Scientist: The target is elongation factor P hydroxylase: MVHQYQDLINIFNRTFAERYQTRLVLGDDEPIYLPADDSMPYHRIIFAHGFYASALHEIAHWCVAGPERRLLEDFGYWYEPDGRTREVQAAFEQVEIRPQAYEWILSVSAGFPFSVSCDNLNGEFEPDRLQFMHKVHHEVMQIIEQGLPERVALLADELRTFYQTEPLSPALFVVK
The starting minibinder is: QSIREIAYSQLKKYFDYEDIEYLSNSEQTEEILKIMKEIYENNKEDEKSYDLLELLARLLAYLKAEENQ
All structures and outcomes here are model-based predictions, untested by experiment.

Trial 1 makes the binder mutations E45G, E47L and E54M. Do they leave binding unchanged?

Colleague: No, predicted binding goes down. They remove acids from a loop and helix 3. Neither design docks convincingly, so contacts cannot explain the drop. The start remains the parent, the best design so far.

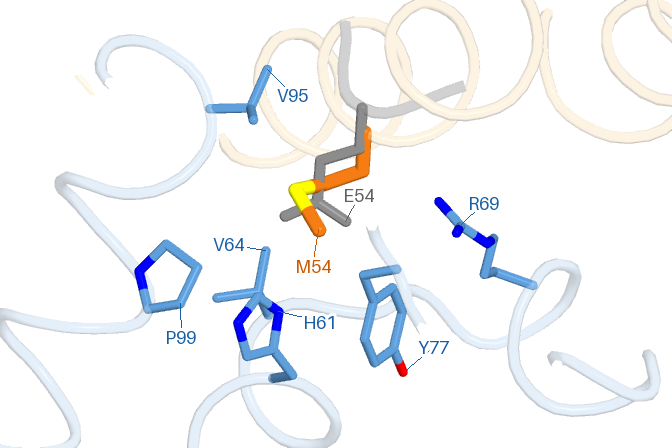
E54M near target H61, R69 and V95, with the old side chain gray, the new one orange and target residues blue. Dashes in these pictures mark polar contacts in a single prediction; a bond that most other predictions lack is treated as absent in the text.

Scientist: Are I6V, M36Y and A57N, in trial 2, likely to hurt the interaction?

Colleague: Yes, they likely hurt it. Helix 1 gets a smaller side chain, helix 2 an aromatic and helix 3 an amide, but the binder still has no reliable placement to interpret.

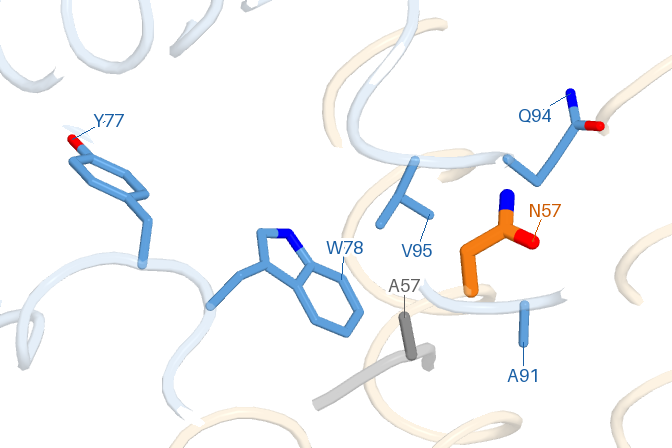
A57N near target Y77, A91 and V95.

Scientist: Explain briefly how trial 3, with E54Q, L55R and R58Y, changes binding.

Colleague: It leaves predicted binding about as is. Helix 3 loses an acid, gains an aromatic and has its positive charge moved. Docking remains uncertain, and the parent stays.

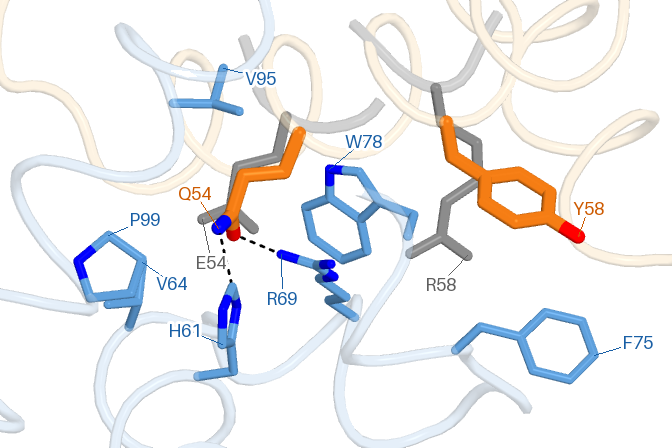
R58Y and E54Q near target H61, R69 and F75.

Scientist: Does trial 4, with E47L, L53R and L55V, leave binding unchanged?

Colleague: No, computed binding falls. Helix 3 trades an acid for leucine and leucines for arginine and valine. Without a trustworthy pose, the cause is unclear.

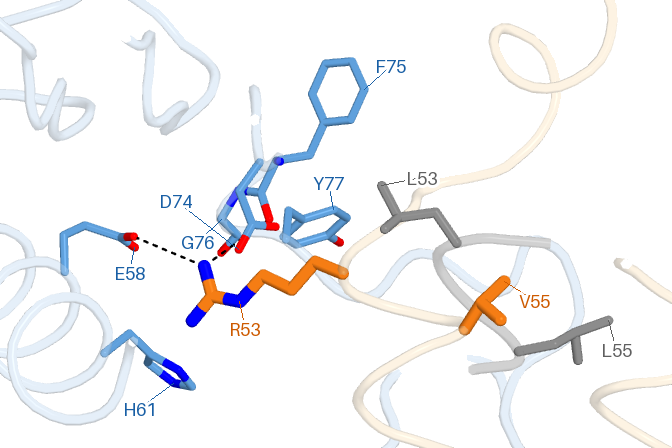
L53R and L55V near target H61, D74 and F75, with the old binder laid onto the new pose.

Scientist: Is trial 5, with I6F, D51E and L55K, likely to hurt?

Colleague: Yes, it probably does. An aromatic enters helix 1, while helix 3 gets a longer acid and a lysine. Again, there is no dependable interface to explain it.

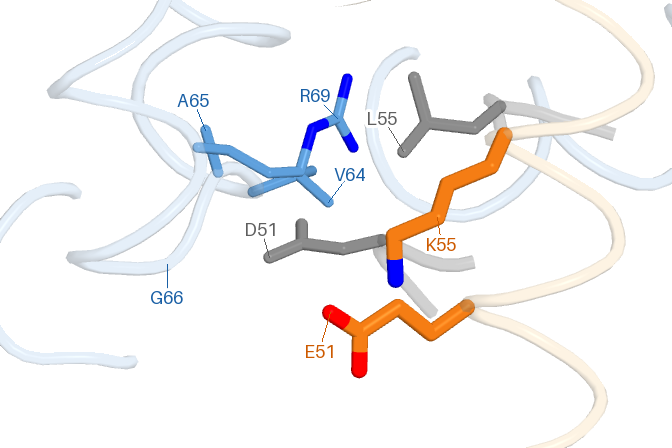
D51E and L55K near target V64, A65 and R69.

Scientist: How do E45D, E54Q and R58Y change binding in trial 6?

Colleague: They boost predicted binding greatly, and this becomes the parent. The binder now has a defined pose. Its Q54 hydrogen-bonds to target H61 and R69 and rests against V95. Its Y58 packs among target F75, Y77, F92 and E96, also hydrogen-bonding to E96. Tyrosine plausibly suits this site by offering both a ring and a hydroxyl.

The binder's D45, in the loop, makes no lasting contact. Trial 3 shared the other mutations but had L55R and lacked E45D, so keeping the binder's L55 against target F75 may matter, though an indirect role for D45 remains possible.

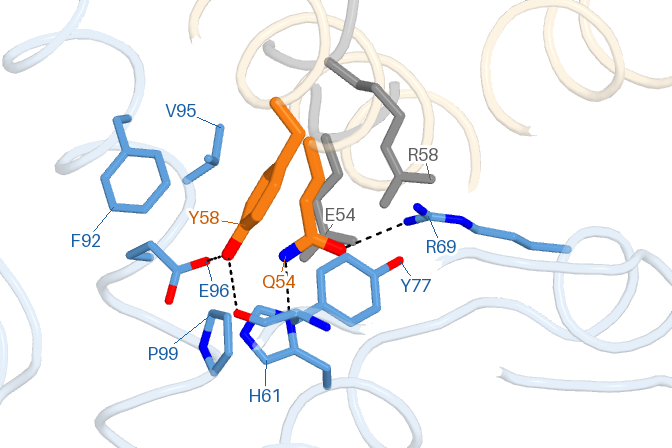
R58Y and E54Q near target H61, R69, Y77, F92 and E96.

Scientist: Do L53A, A61S and Y62R leave binding unchanged in trial 7?

Colleague: No, predicted binding drops sharply, and the pose becomes unreliable. In the parent's helix 3, L53 only grazes target V95, A61 lies against target P81 and R84, and Y62 covers that same proline. Losing the ring on the proline could contribute.

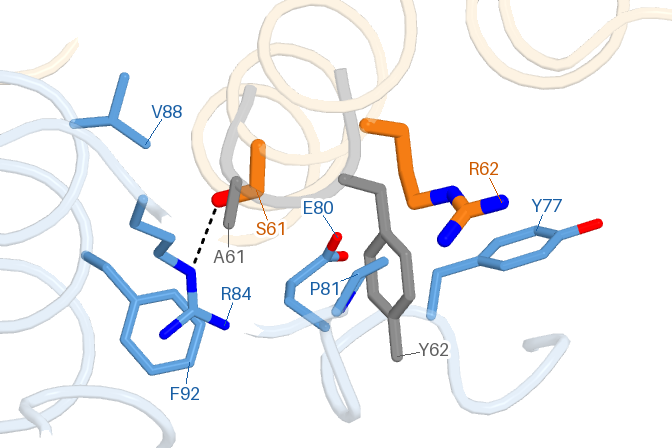
A61S and Y62R near target P81 and R84.

Scientist: Is trial 8, with L55R, A61S and Y62R, likely to hurt the interaction?

Colleague: Yes, likely a great deal. The binder's R55 gives up packing on target F75 and forms a salt bridge with D74, but sits near the target's positive R69. Binder S61 hydrogen-bonds to target R84, while binder R62 leaves target P81. Helix 1 also loses contacts. The new polar bonds apparently cannot repay the lost packing and possible repulsion.

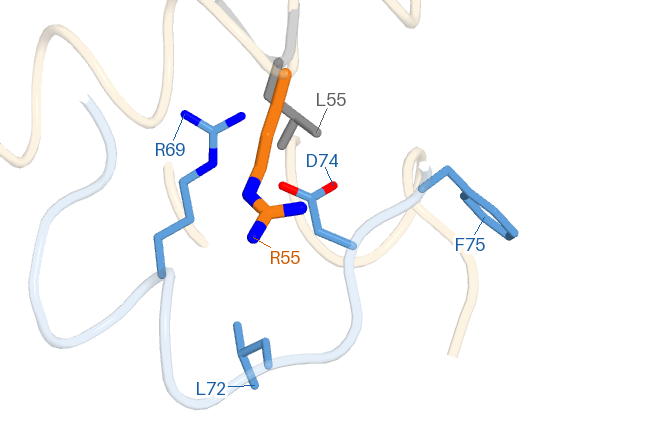
L55R near target R69, D74 and F75.

Scientist: What do I6K, A61S and A65I do to binding in trial 9?

Colleague: They erode predicted binding severely. The parent's I6 lies across target E73, D74 and F75, whereas lysine keeps only F75. Binder S61 just brushes target R84 and F92, and binder I65 adds nothing to alanine's faint contact with target D82. The binder's Q10 also loses its bond to target D74, suggesting a loosened helix 1.

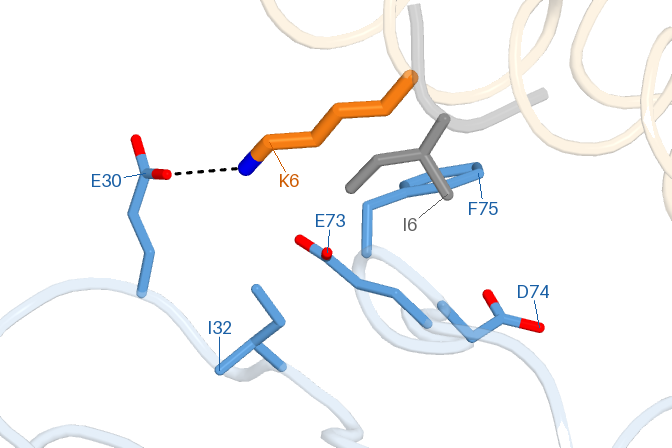
I6K near target E73, D74 and F75.

Scientist: Does trial 10, with I3Q, Y50L and L60W, leave binding unchanged?

Colleague: No, modelled binding plunges, with no credible pose left. The parent's I3 packs against target F75, and its L60 against target V88. Its Y50 lies on target V64 and R98 and hydrogen-bonds to the V95 backbone. Added polarity, a lost ring or tryptophan's bulk could each disrupt these fits.

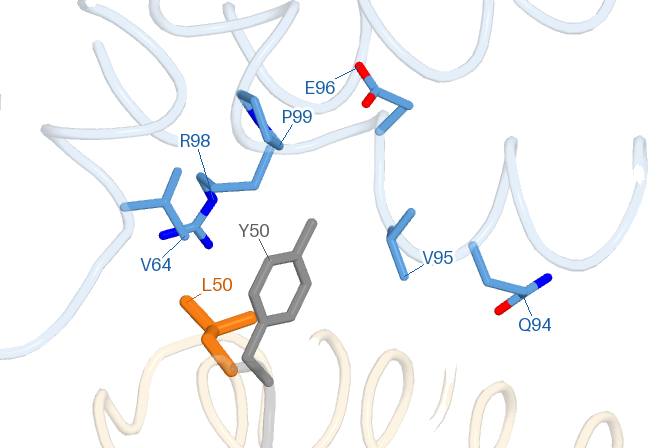
Y50L near target V64, V95 and R98.

Scientist: Are I6K, Y14A and L60A likely to hurt in trial 11?

Colleague: Yes, they likely do. Binder K6 swaps isoleucine's packing for a salt bridge with target E73. Removing the binder's Y14 ring loses contact with target E68, R69 and L72. Binder A60 still reaches target V88, so the damage seems to center on helix 1.

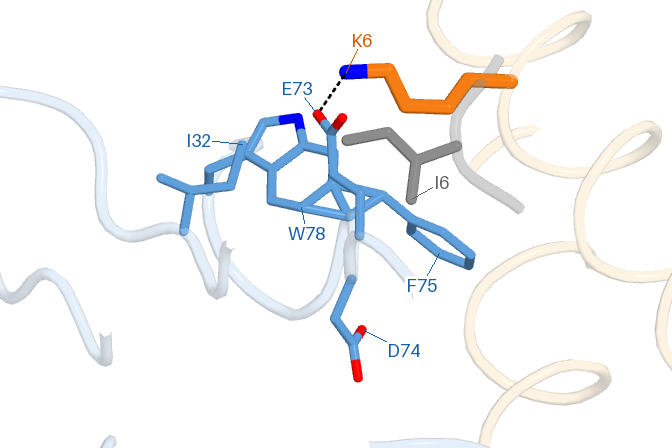
I6K near target E73, D74 and F75.

Scientist: Explain briefly how Q1E, Q10E and Y58F change binding in trial 12.

Colleague: They weaken predicted binding greatly, and the pose shifts. The parent's Q1 hardly contributes, but its Q10 hydrogen-bonds to target R69, D74 and the E73 backbone. Glutamate cannot donate such bonds, loses them all and sits near the target's negative E68. Binder F58, lacking the hydroxyl, loses the bond to target E96 and packs only against F75. Either loss could be costly.

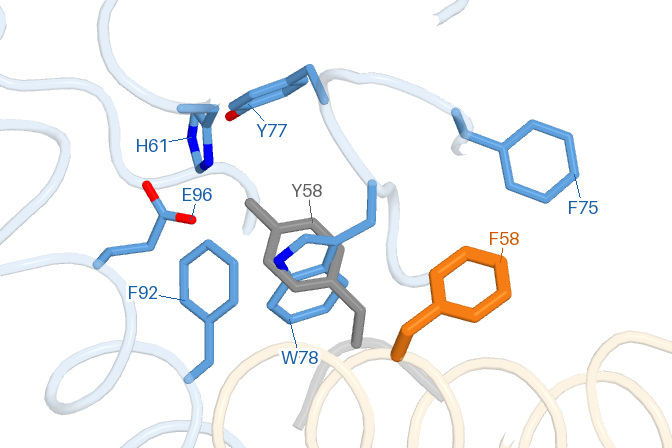
Y58F near target F75, Y77, F92 and E96.

Scientist: Do Q1M, Q54E and L60A leave binding unchanged in trial 13?

Colleague: No, predicted binding declines. Binder E54 keeps the bond to target H61 and forms a salt bridge with R69, but lies near the acidic E96. Binder M1 makes no steady contact, and A60 keeps target V88. The binder's Q10 loses bonds too. A neutral amide may fit better between the target's opposite charges.

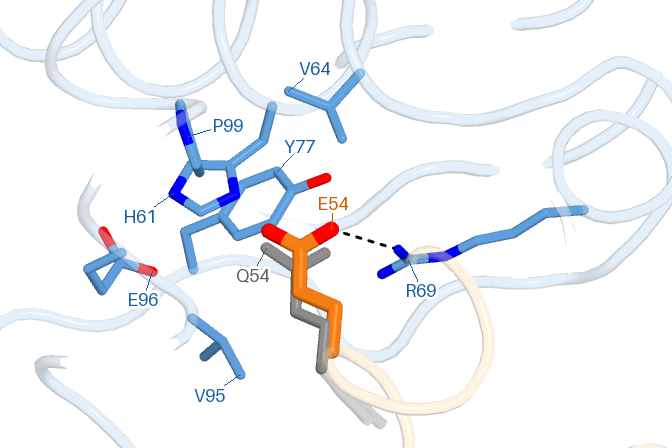
Q54E near target H61, R69 and E96.

Scientist: Is trial 14, with I3P, Y50W and K64F, likely to hurt?

Colleague: Yes, it likely does, despite some new contacts. Binder P3 still meets target F75. Binder W50 covers target V64, V95 and R98 without tyrosine's backbone bond, and binder F64 moves from target V88 to P81, G83 and R84. However, the binder's I6 and Q10 lose target D74, perhaps because proline disturbs helix 1.

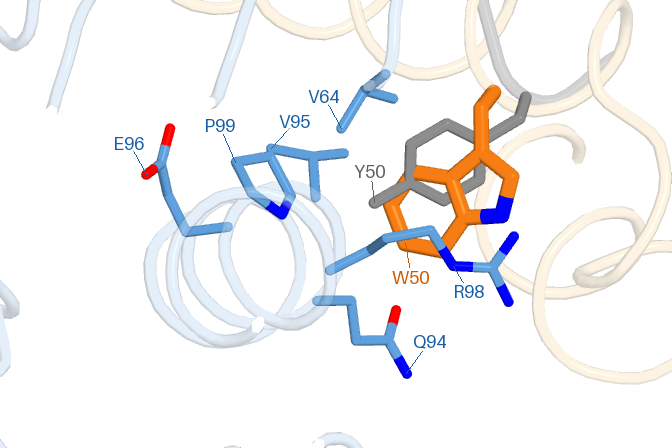
Y50W near target V64, V95 and R98.

Scientist: How does trial 15, with Y14W, Y50T and A57V, change binding?

Colleague: It erodes predicted binding heavily, and docking becomes uncertain. Tryptophan enlarges the binder's ring against target E68, R69 and L72, threonine removes the ring on target V64 and R98, and valine adds bulk beside target V95. Crowding or lost coverage could be responsible.

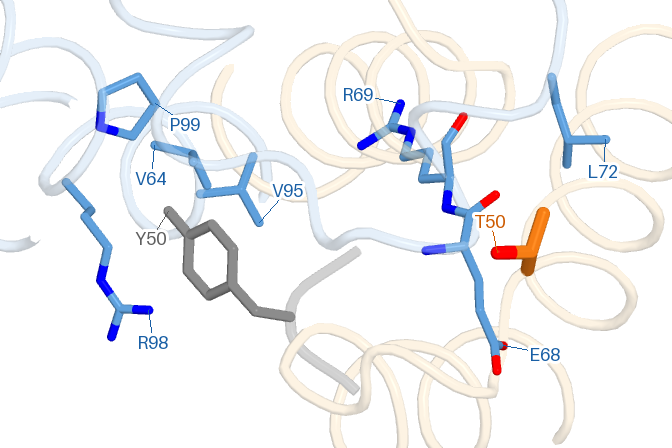
Y50T near target V64, V95 and R98, with the variant laid onto the earlier design's pose.

Scientist: Does trial 16, with Y50F, Q54E and N68L, leave binding unchanged?

Colleague: No, computed binding falls steeply, and the binder shifts. Its F50 keeps target V64 and R98 but cannot bond to the V95 backbone. Its E54 pairs with target R69 but loses H61, and its L68 forfeits asparagine's bond to the target G83 backbone. Losing these hydrogen bonds together may let it slide.

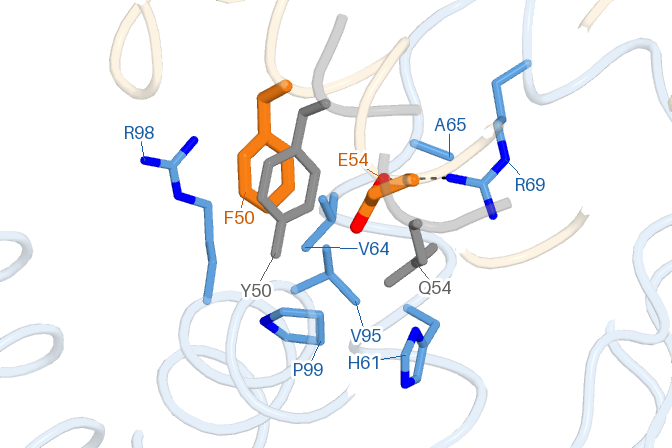
Q54E and Y50F near target H61, V64, R69 and R98.

Scientist: Are Q10M, Y58T and Y62M likely to hurt in trial 17?

Colleague: Yes, probably severely, and no reliable pose remains. The binder gives up its Q10 hydrogen-bonding amide, its Y58 ring among the target's aromatics and its Y62 ring on target P81. Their separate costs are unknown.

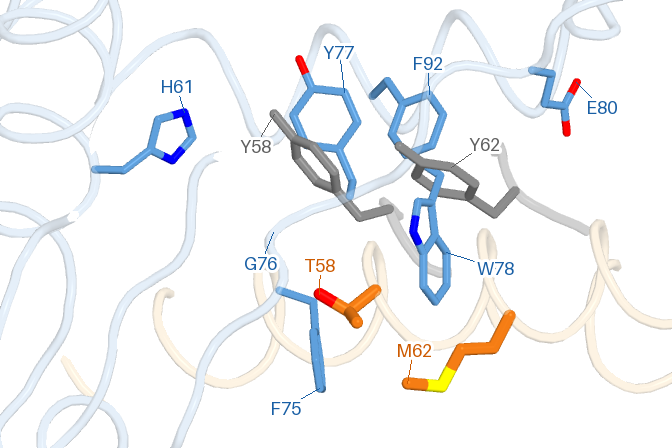
Y58T and Y62M near target F75, Y77 and F92.

Scientist: Explain briefly how Y50F, L60A and A61S change binding in trial 18.

Colleague: They boost predicted binding, and this becomes the parent. Binder F50 trades tyrosine's backbone bond for wider packing across target V64, V95, R98 and P99. Binder S61 adds a hydrogen bond to target R84, while A60 only skims target V88. The binder's Y62 lets go of target P81, so that contact appears dispensable here. Each mutation also appeared in a losing trial, a reminder that a group's outcome cannot be assigned to each member.

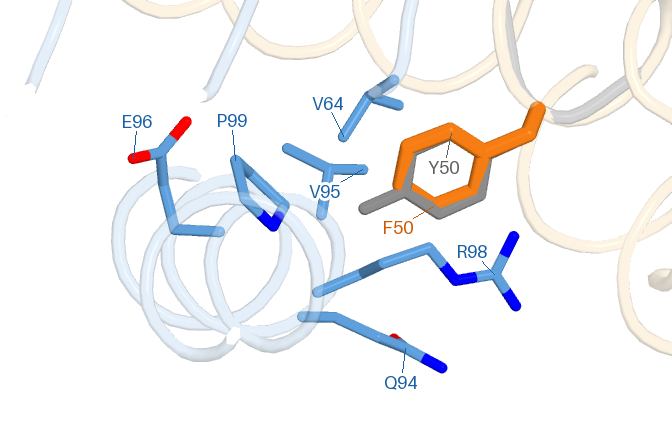
Y50F near target V64, V95, R98 and P99.

Scientist: Which design is best overall?

Colleague: That of trial 18, with a confidently modelled interface and far better predicted binding than the start. It carries E45D, Y50F, E54Q, R58Y, L60A and A61S: QSIREIAYSQLKKYFDYEDIEYLSNSEQTEEILKIMKEIYENNKDDEKSFDLLQLLAYLASYLKAEENQ

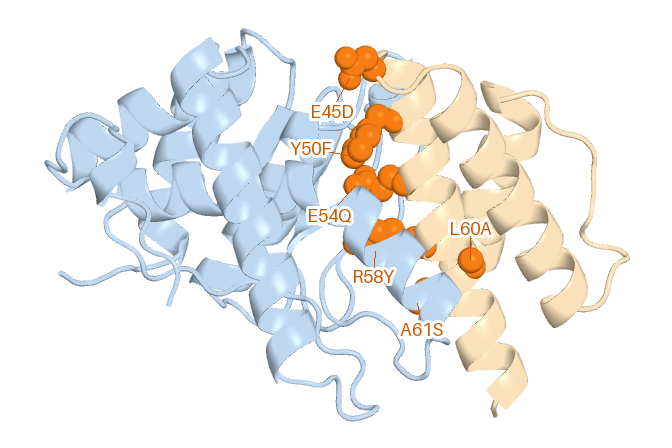
The final complex, with the target pale blue, the binder pale orange and side chains that differ from the start as orange spheres.

Scientist: What does this target want from a binder?

Colleague: The predictions favor a helix 3 with phenylalanine at 50 on the target's V64, V95 and P99 patch, neutral glutamine at 54 bonding to target H61, R69 and Y77, and tyrosine at 58 among the target's aromatics, bonding to E96. Small residues suit binder positions 57 and 61, while binder D51 and N68 bond to the target's backbone.

They also favor nonpolar I3, I6 and L55 on the binder around target F75, with binder Q10 and Y14 holding the target's stretch from E68 to D74. Helix 2 adds packing through binder L33, M36 and Y40.

With the caveat that mutations always came in groups, they argue against positive charges at binder positions 6 and 55, acids at 10 and 54, and removing the rings at 14, 50 or 58. Variants that gained a salt bridge while losing packing or hydrogen bonds consistently fared worse.